A minibinder against a YfdX family protein

The surface that the binder covered was a stretch of helices on a YfdX family protein from the PVC group of bacteria. It mixed hydrocarbon side chains with polar and charged ones. The structures and changes in binding described here all came from computation, and none was measured.

The target sequence was: MIRHSFIFGLAVTALCGLVPSHAMGQEAASKEASIITNSDSAVADAEAEVEKARMAIEKGKQLIVSIPEDSPLMSEVASVLEAASDNWKIAIDSLKGAKVSASKIATASSDEIANDYALLAKVNAGVAHSGAKVVQIALLYIEAVAEDKTETLPVMRTSLQDALASSSQVQFNYERVKKIIAQKYSK

The starting binder, 69 residues long, was: MKTLKEKYEEYKEIHEELKKEAIKTGDYESFRKAKLAMFRDLDDVVFREYLENGEVDVDPYFEFKDLIV

Predicted complex (target, then binder):
Amino acid sequence: MIRHSFIFGLAVTALCGLVPSHAMGQEAASKEASIITNSDSAVADAEAEVEKARMAIEKGKQLIVSIPEDSPLMSEVASVLEAASDNWKIAIDSLKGAKVSASKIATASSDEIANDYALLAKVNAGVAHSGAKVVQIALLYIEAVAEDKTETLPVMRTSLQDALASSSQVQFNYERVKKIIAQKYSK
Amino acid sequence: MKTLKEKYEEYKEIHEELKKEAIKTGDYESFRKAKLAMFRDLDDVVFREYLENGEVDVDPYFEFKDLIV
């Protein structure tokens, strides 16, 4: 099993220097395939993370019923659940949008447009991934409360704060990138 | 100006130094603020690199995101 064909990349270019348009055509097709693969990988990673978040939501629904109604933590639990719900909605919408952008790469009318769809897909997949992380970390908080593991709550709060801040920043980055790309092709 | 990858490599190293300091001192709030400040700067670098080059490889941006969560 031999994978040494790319060792000759420079040698092939030097030997075939009389057909530069051929080399450019092959390089463009290879670049497009690489862009598609890279974007699809980011979308797949985001989709896997969203599936973990979906499972976390189902587990959280079961765990919530074991938290006493008069728990002194109930106000915080409610706040964490709201943040999880908001980020779940964002993650679902962003994953859908990332798939749409990724699906347009192969039929883009130029390399520039293909690169921009790939960028939108990857950043929107990042929004989905970070929102899904918020949901999962919120589950860990709910689980700790439900299981009376109060010694772990400070760490869970810090992790949740970091995840929320990260999710907000990625959303800001996406909106910024989306805006500048839209202006570039403005109507 | 430094590329997104160069800034990421720099901030990855600084992150490790700040983490060690937070463990030593117990000051995790300063660590959290510094992590977010570095992440915000990387956001600006993504934008600048895109404007200058018409494209940007955002993989280092998301690697840093995963590092700080």

The binder met the target with its second and third helices and nearby loops. Each step mutated the working design, the best so far, and was compared with it. Mutated residues always belong to the binder, and residues numbered above 100 to the target.

The first step changed Phe47 to Trp and Val58 to Asp, and the modelled interaction became much weaker. Phe47, on the second helix, had rested against the target's Arg176 and Ile180. Val58, on the third, had touched Leu119, Lys122 and Val123. The variant could not be placed reliably on the target. A charge among those hydrocarbon groups was probably costly, though the larger ring may also have fitted poorly.

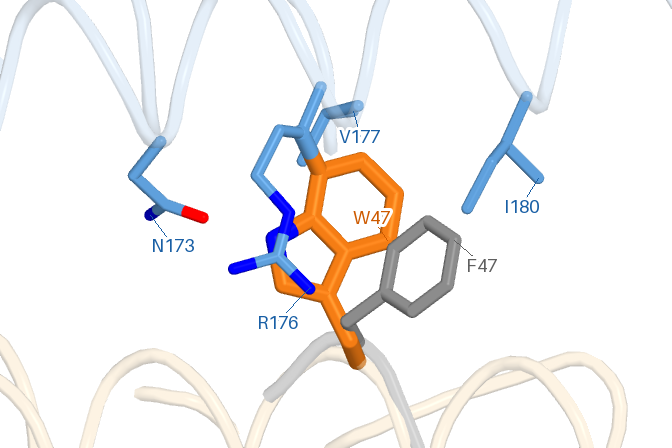
Phe47 to Trp near Arg176 and Ile180, with the old side chain gray, the new one orange and the target's residues blue. Throughout, dashed lines are the polar contacts of just the one model drawn; some don't hold up in repeat predictions, and the text doesn't count them.

Next came Phe39 to Val, Val56 to Lys and Tyr61 to Phe, which greatly weakened the modelled interaction. Phe39, on the second helix, had covered Ser166, Gln169 and Val170. Val56, in a loop, had touched Leu119, and Tyr61, on the third helix, Asn173. No dependable pose emerged. Shrinking the ring at 39 or putting a charge beside Leu119 could each have contributed.

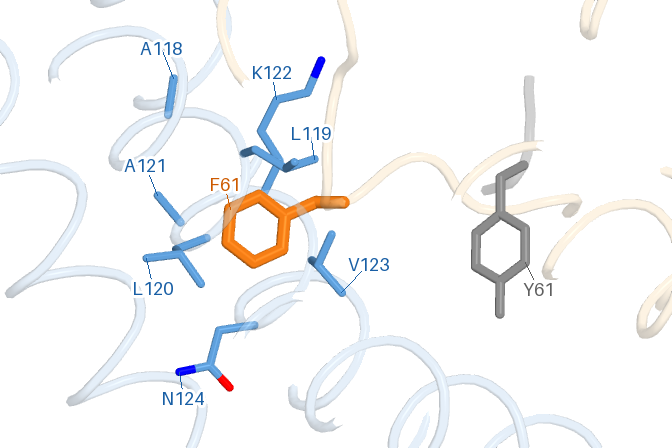
Tyr61 to Phe, with the variant laid onto the earlier pose and target residues Ala118 through Asn124 drawn.

With Phe47 to His alone, the modelled interaction got stronger. Histidine lay against Arg176 and Ile180 just as phenylalanine had, so the contacts did not explain the gain. Perhaps a smaller, more polar ring suited a spot shared by a charged and a hydrophobic neighbour. His47 entered the working design.

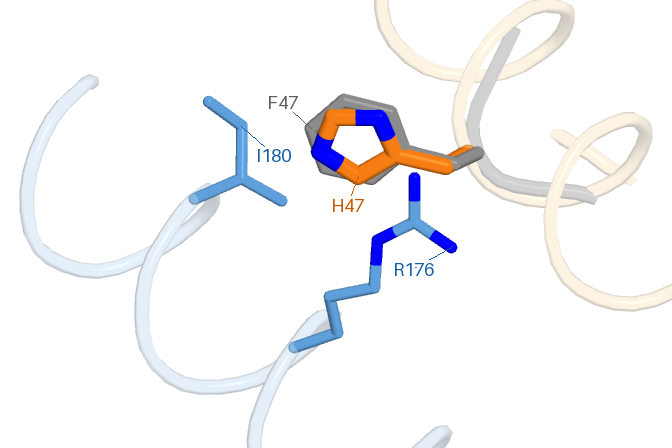
Phe47 to His beside Arg176 and Ile180.

Asp43 to Gln, together with Glu55 to Asp, made the modelled interaction far weaker. From the second helix, Asp43 had hydrogen-bonded to Gln169, touched Asn173 and formed a salt bridge with Arg176. Glu55, in the loop, had hydrogen-bonded to Asn115. One mutation added length and removed a charge, while the other shortened a side chain's reach. With the pose uncertain, their effects could not be separated.

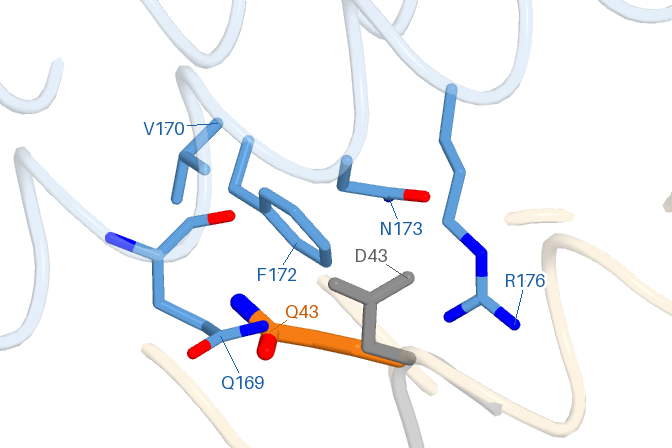
Asp43 to Gln, laid onto the earlier pose, near Gln169, Asn173 and Arg176.

Pairing Tyr61 to Phe with Val69 to Ile left the modelled interaction about the same. The ring at 61 still met Asn173 without its hydroxyl, and the binder's terminal residue traded Ala163 for Thr158. Elsewhere, Asp43 gained contact with Phe172 and a hydrogen bond to Asn173. However, the binder's Arg32 lost its salt bridge to Asp162, Leu36 left Ala165, and Phe39 left Val170. Gains and losses may have cancelled, and neither mutation was kept.

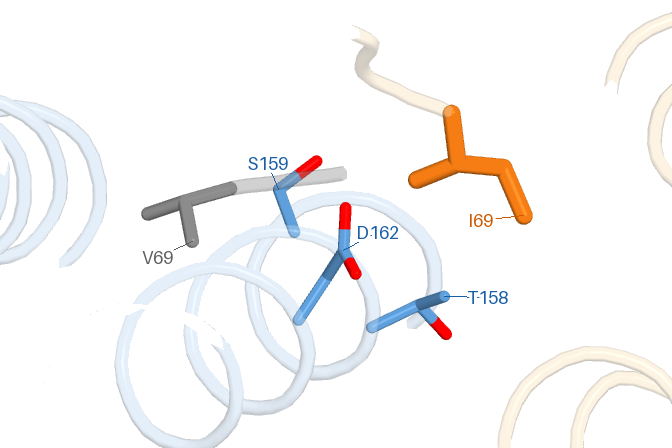
Val69 to Ile near Thr158, Ser159 and Asp162, with the old binder laid onto the new pose.

When Tyr61 to Gln was tried by itself, the modelled interaction weakened sharply. The tyrosine had lain against Asn173, and the variant had no convincing pose. Since phenylalanine had been tolerated in the previous step, the ring seemed more important than the hydroxyl. A flexible amide offers less surface and does not hold its shape as a ring does.

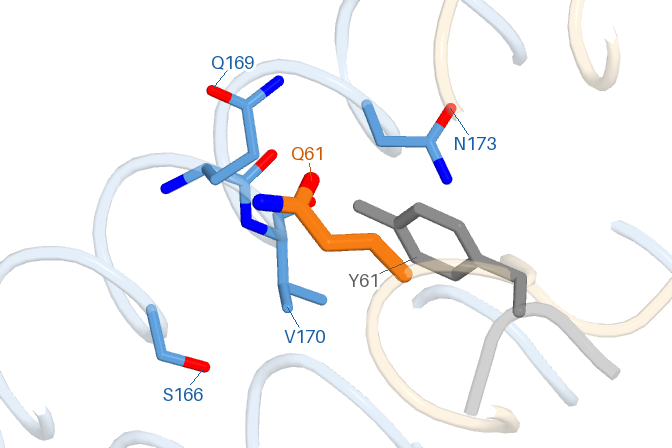
Tyr61 to Gln, laid onto the earlier pose, near Gln169, Val170 and Asn173.

Phe39 to Leu and Phe62 to Glu followed, and the modelled interaction was much weaker. Both rings had touched Val170, with Phe62 reaching from the third helix across Val123 and Gly126 as well. Glycine has no side chain, so it leaves room for a ring to lie close to a helix. The new pose was unresolved, but a carboxylate was probably a poor match for that nonpolar patch, and leucine may have covered less than Phe39.

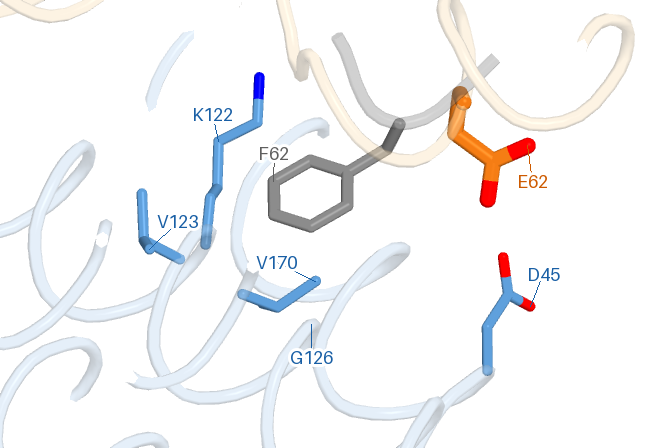
Phe62 to Glu, laid onto the earlier pose, near Val123, Gly126 and Val170.

The next step changed Arg32 to Gln and Arg40 to Lys, both on the second helix, and strengthened the modelled interaction. Arg32 had touched Gln161 and formed a salt bridge with Asp162. Glutamine hydrogen-bonded to both and also met Thr158. Lys40 settled against Gln169, which Arg40 had only grazed. An amide can both donate and accept hydrogen bonds, which may have made up for the lost salt bridge. The credit could not be divided, and both mutations were carried forward.

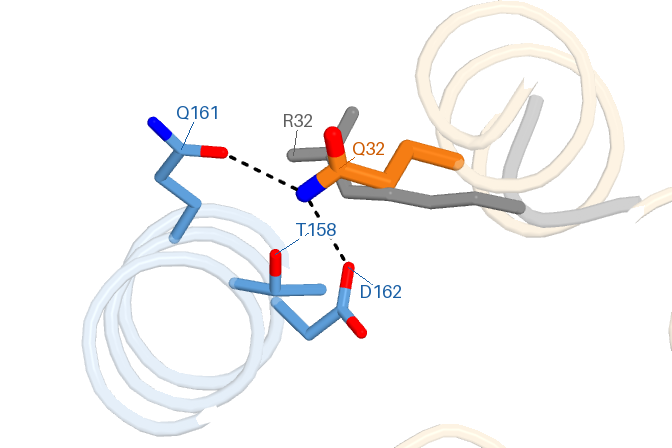
Arg32 to Gln beside Thr158, Gln161 and Asp162.

Asp43 to Ser, on its own, left the modelled interaction far weaker. In this working design the aspartate had hydrogen-bonded to Gln169 and touched Asn173. Serine is shorter and uncharged, and may have been unable to hold those partners in this setting, though no trustworthy pose was available to show it.

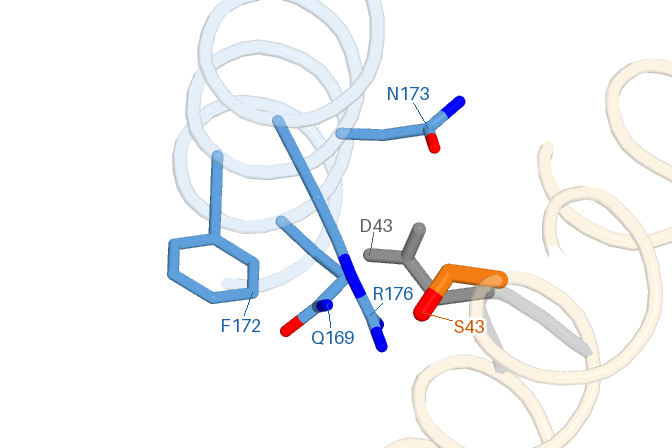
Asp43 to Ser, laid onto the earlier pose, near Gln169, Asn173 and Arg176.

A much weaker modelled interaction also followed Asp43 to Val, Phe62 to His and Asp66 to Gln. Valine's side chain could not replace the hydrogen bond to Gln169, and histidine made the ring facing Val123 and Val170 more polar. Asp66, on the third helix, had only brushed His129. The first two mutations seemed the likelier causes, but the variant's placement was uncertain.

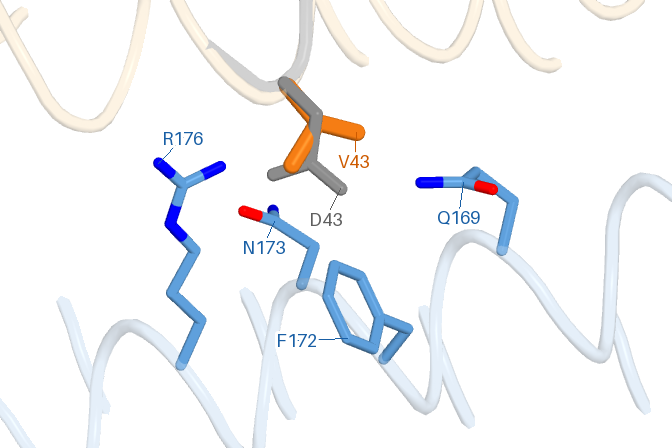
Asp43 to Val, laid onto the earlier pose, near Gln169, Asn173 and Arg176.

His47 to Met and Asp59 to Ile together weakened the modelled interaction greatly. The first removed the ring that lay against Arg176 and Ile180. The second removed a carboxylate on the third helix that had paired with Lys122, a salt bridge isoleucine cannot make. Either loss might explain why no clear pose was found.

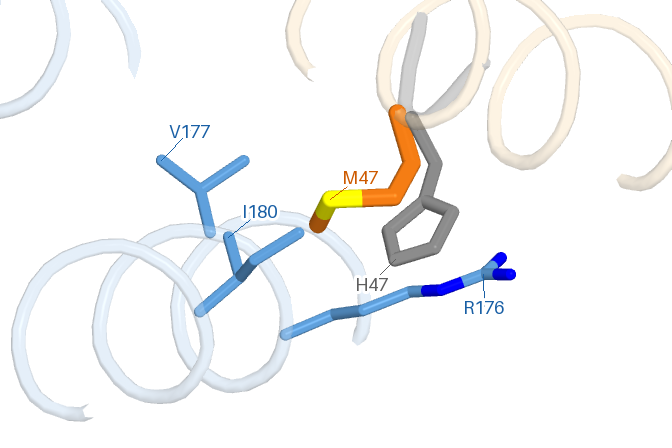
His47 to Met, laid onto the earlier pose, near Arg176, Val177 and Ile180.

After Tyr28 to Phe and Leu51 to Val, both on the second helix, the modelled interaction was essentially unchanged. Neither ring at 28 made lasting contact with the target. The shorter Val51 only skimmed Ile180, where leucine had sat against it, suggesting that this contact contributed little. The working design stayed as it was.

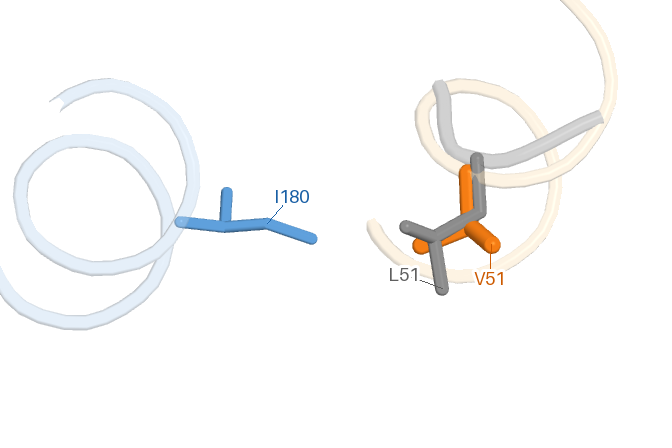
Leu51 to Val beside Ile180.

Then came Lys40 to Leu, Asp59 to Gly and Phe62 to Ile, and the modelled interaction got far weaker. These positions had engaged Gln169, Lys122 and the patch around Gly126, respectively. The variant had no reliable pose. Glycine gave up the salt bridge and tends to destabilize helices, while branched isoleucine may not have lain as flat as a ring. No single cause could be identified.

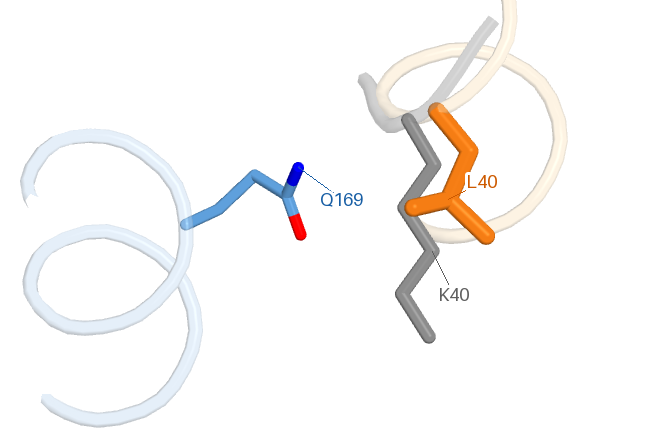
Lys40 to Leu, laid onto the earlier pose, beside Gln169.

Combining Gln32 to Arg, Glu55 to Asp and Tyr61 to Phe made the modelled interaction much weaker, although this time the contacts could be followed. Arginine kept a hydrogen bond to Gln161 but lost glutamine's contacts with Thr158 and Asp162. Asp55 scarcely reached Asn115, Phe61 stayed against Asn173, and Asp43 gained a hydrogen bond to Asn173. The result fitted a preference for glutamine at 32, but these modest shifts did not fully explain so large a drop.

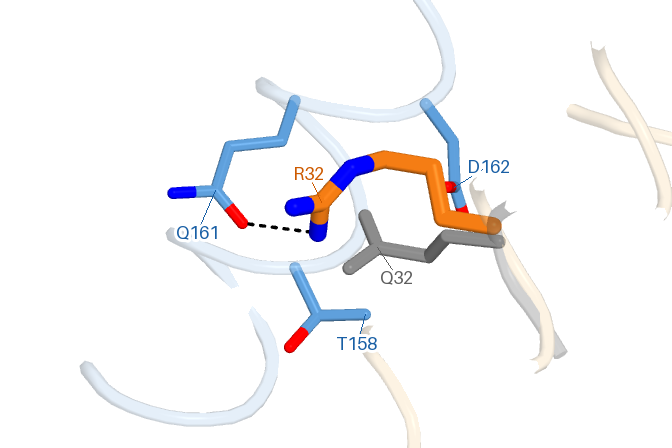
Gln32 to Arg beside Thr158, Gln161 and Asp162.

With Ala34 to Lys, Asp43 to Ser and Lys65 to Tyr, the modelled interaction became stronger. Position 34, on the second helix, made no steady target contact before or after. On the third helix, Lys65 had hydrogen-bonded to His129 and touched Val170, whereas tyrosine spread across His129, Ser130, Ser166 and Val170. Ser43 kept the hydrogen bond to Gln169 and added bonds to Asn173 and Arg176, including one involving the backbone. Glu55 lost its bond to Asn115. The same serine had weakened predicted binding when introduced alone, so its effect evidently depended on its companions. Perhaps the tyrosine steadied a pose in which serine could reach its partners. All three mutations were kept.

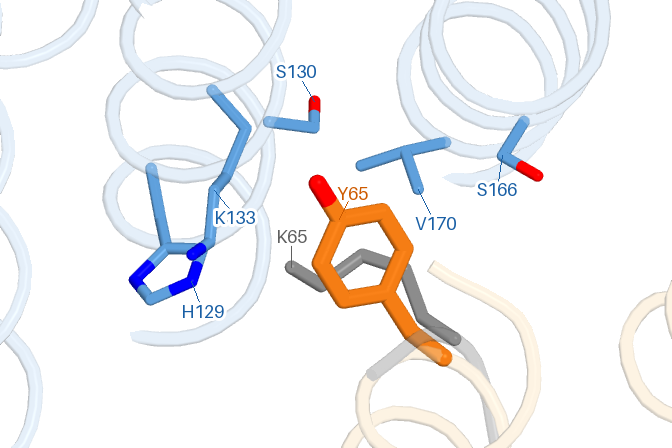
Lys65 to Tyr among His129, Ser130, Lys133, Ser166 and Val170.

That variant was the best overall, with a confidently modelled interface and much stronger predicted binding than the start. It carried Gln32, Lys34, Lys40, Ser43, His47 and Tyr65.

Its sequence was: MKTLKEKYEEYKEIHEELKKEAIKTGDYESFQKKKLAMFKDLSDVVHREYLENGEVDVDPYFEFYDLIV

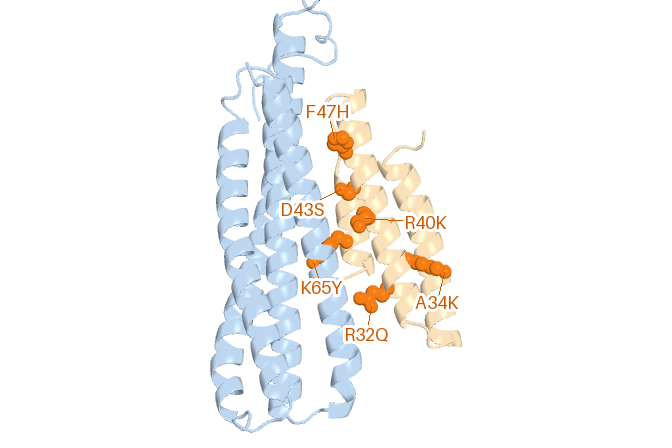
The whole final complex, with the target pale blue, the binder pale orange and the side chains that differ from the start as orange spheres.

Taken together, the predictions favored aromatic rings at binder positions 39, 62 and 65 around the target's Val170, a ring at 61 against Asn173, and histidine over phenylalanine at 47 beside Arg176. Val56 and Val58 provided nonpolar cover for Leu119. The binder's Tyr50, never varied, touched Leu119, Ile180 and Ile181 while hydrogen-bonding to Asp116 and Lys184.

Around these, the favored design matched charges, with its Lys35 facing Asp162, Asp44 facing Arg176, and Asp57 and Asp59 facing Lys122. It paired glutamine at 32 with lysine at 40, and had a short hydrogen-bonding side chain at 43, where serine was favored only alongside Lys34 and Tyr65. The predictions argued against replacing the ring at 61 with glutamine. Less certainly, because these mutations came in groups, they argued against putting charges at 56, 58 or 62, giving up phenylalanine at 39 or 62, or removing the acid at 59.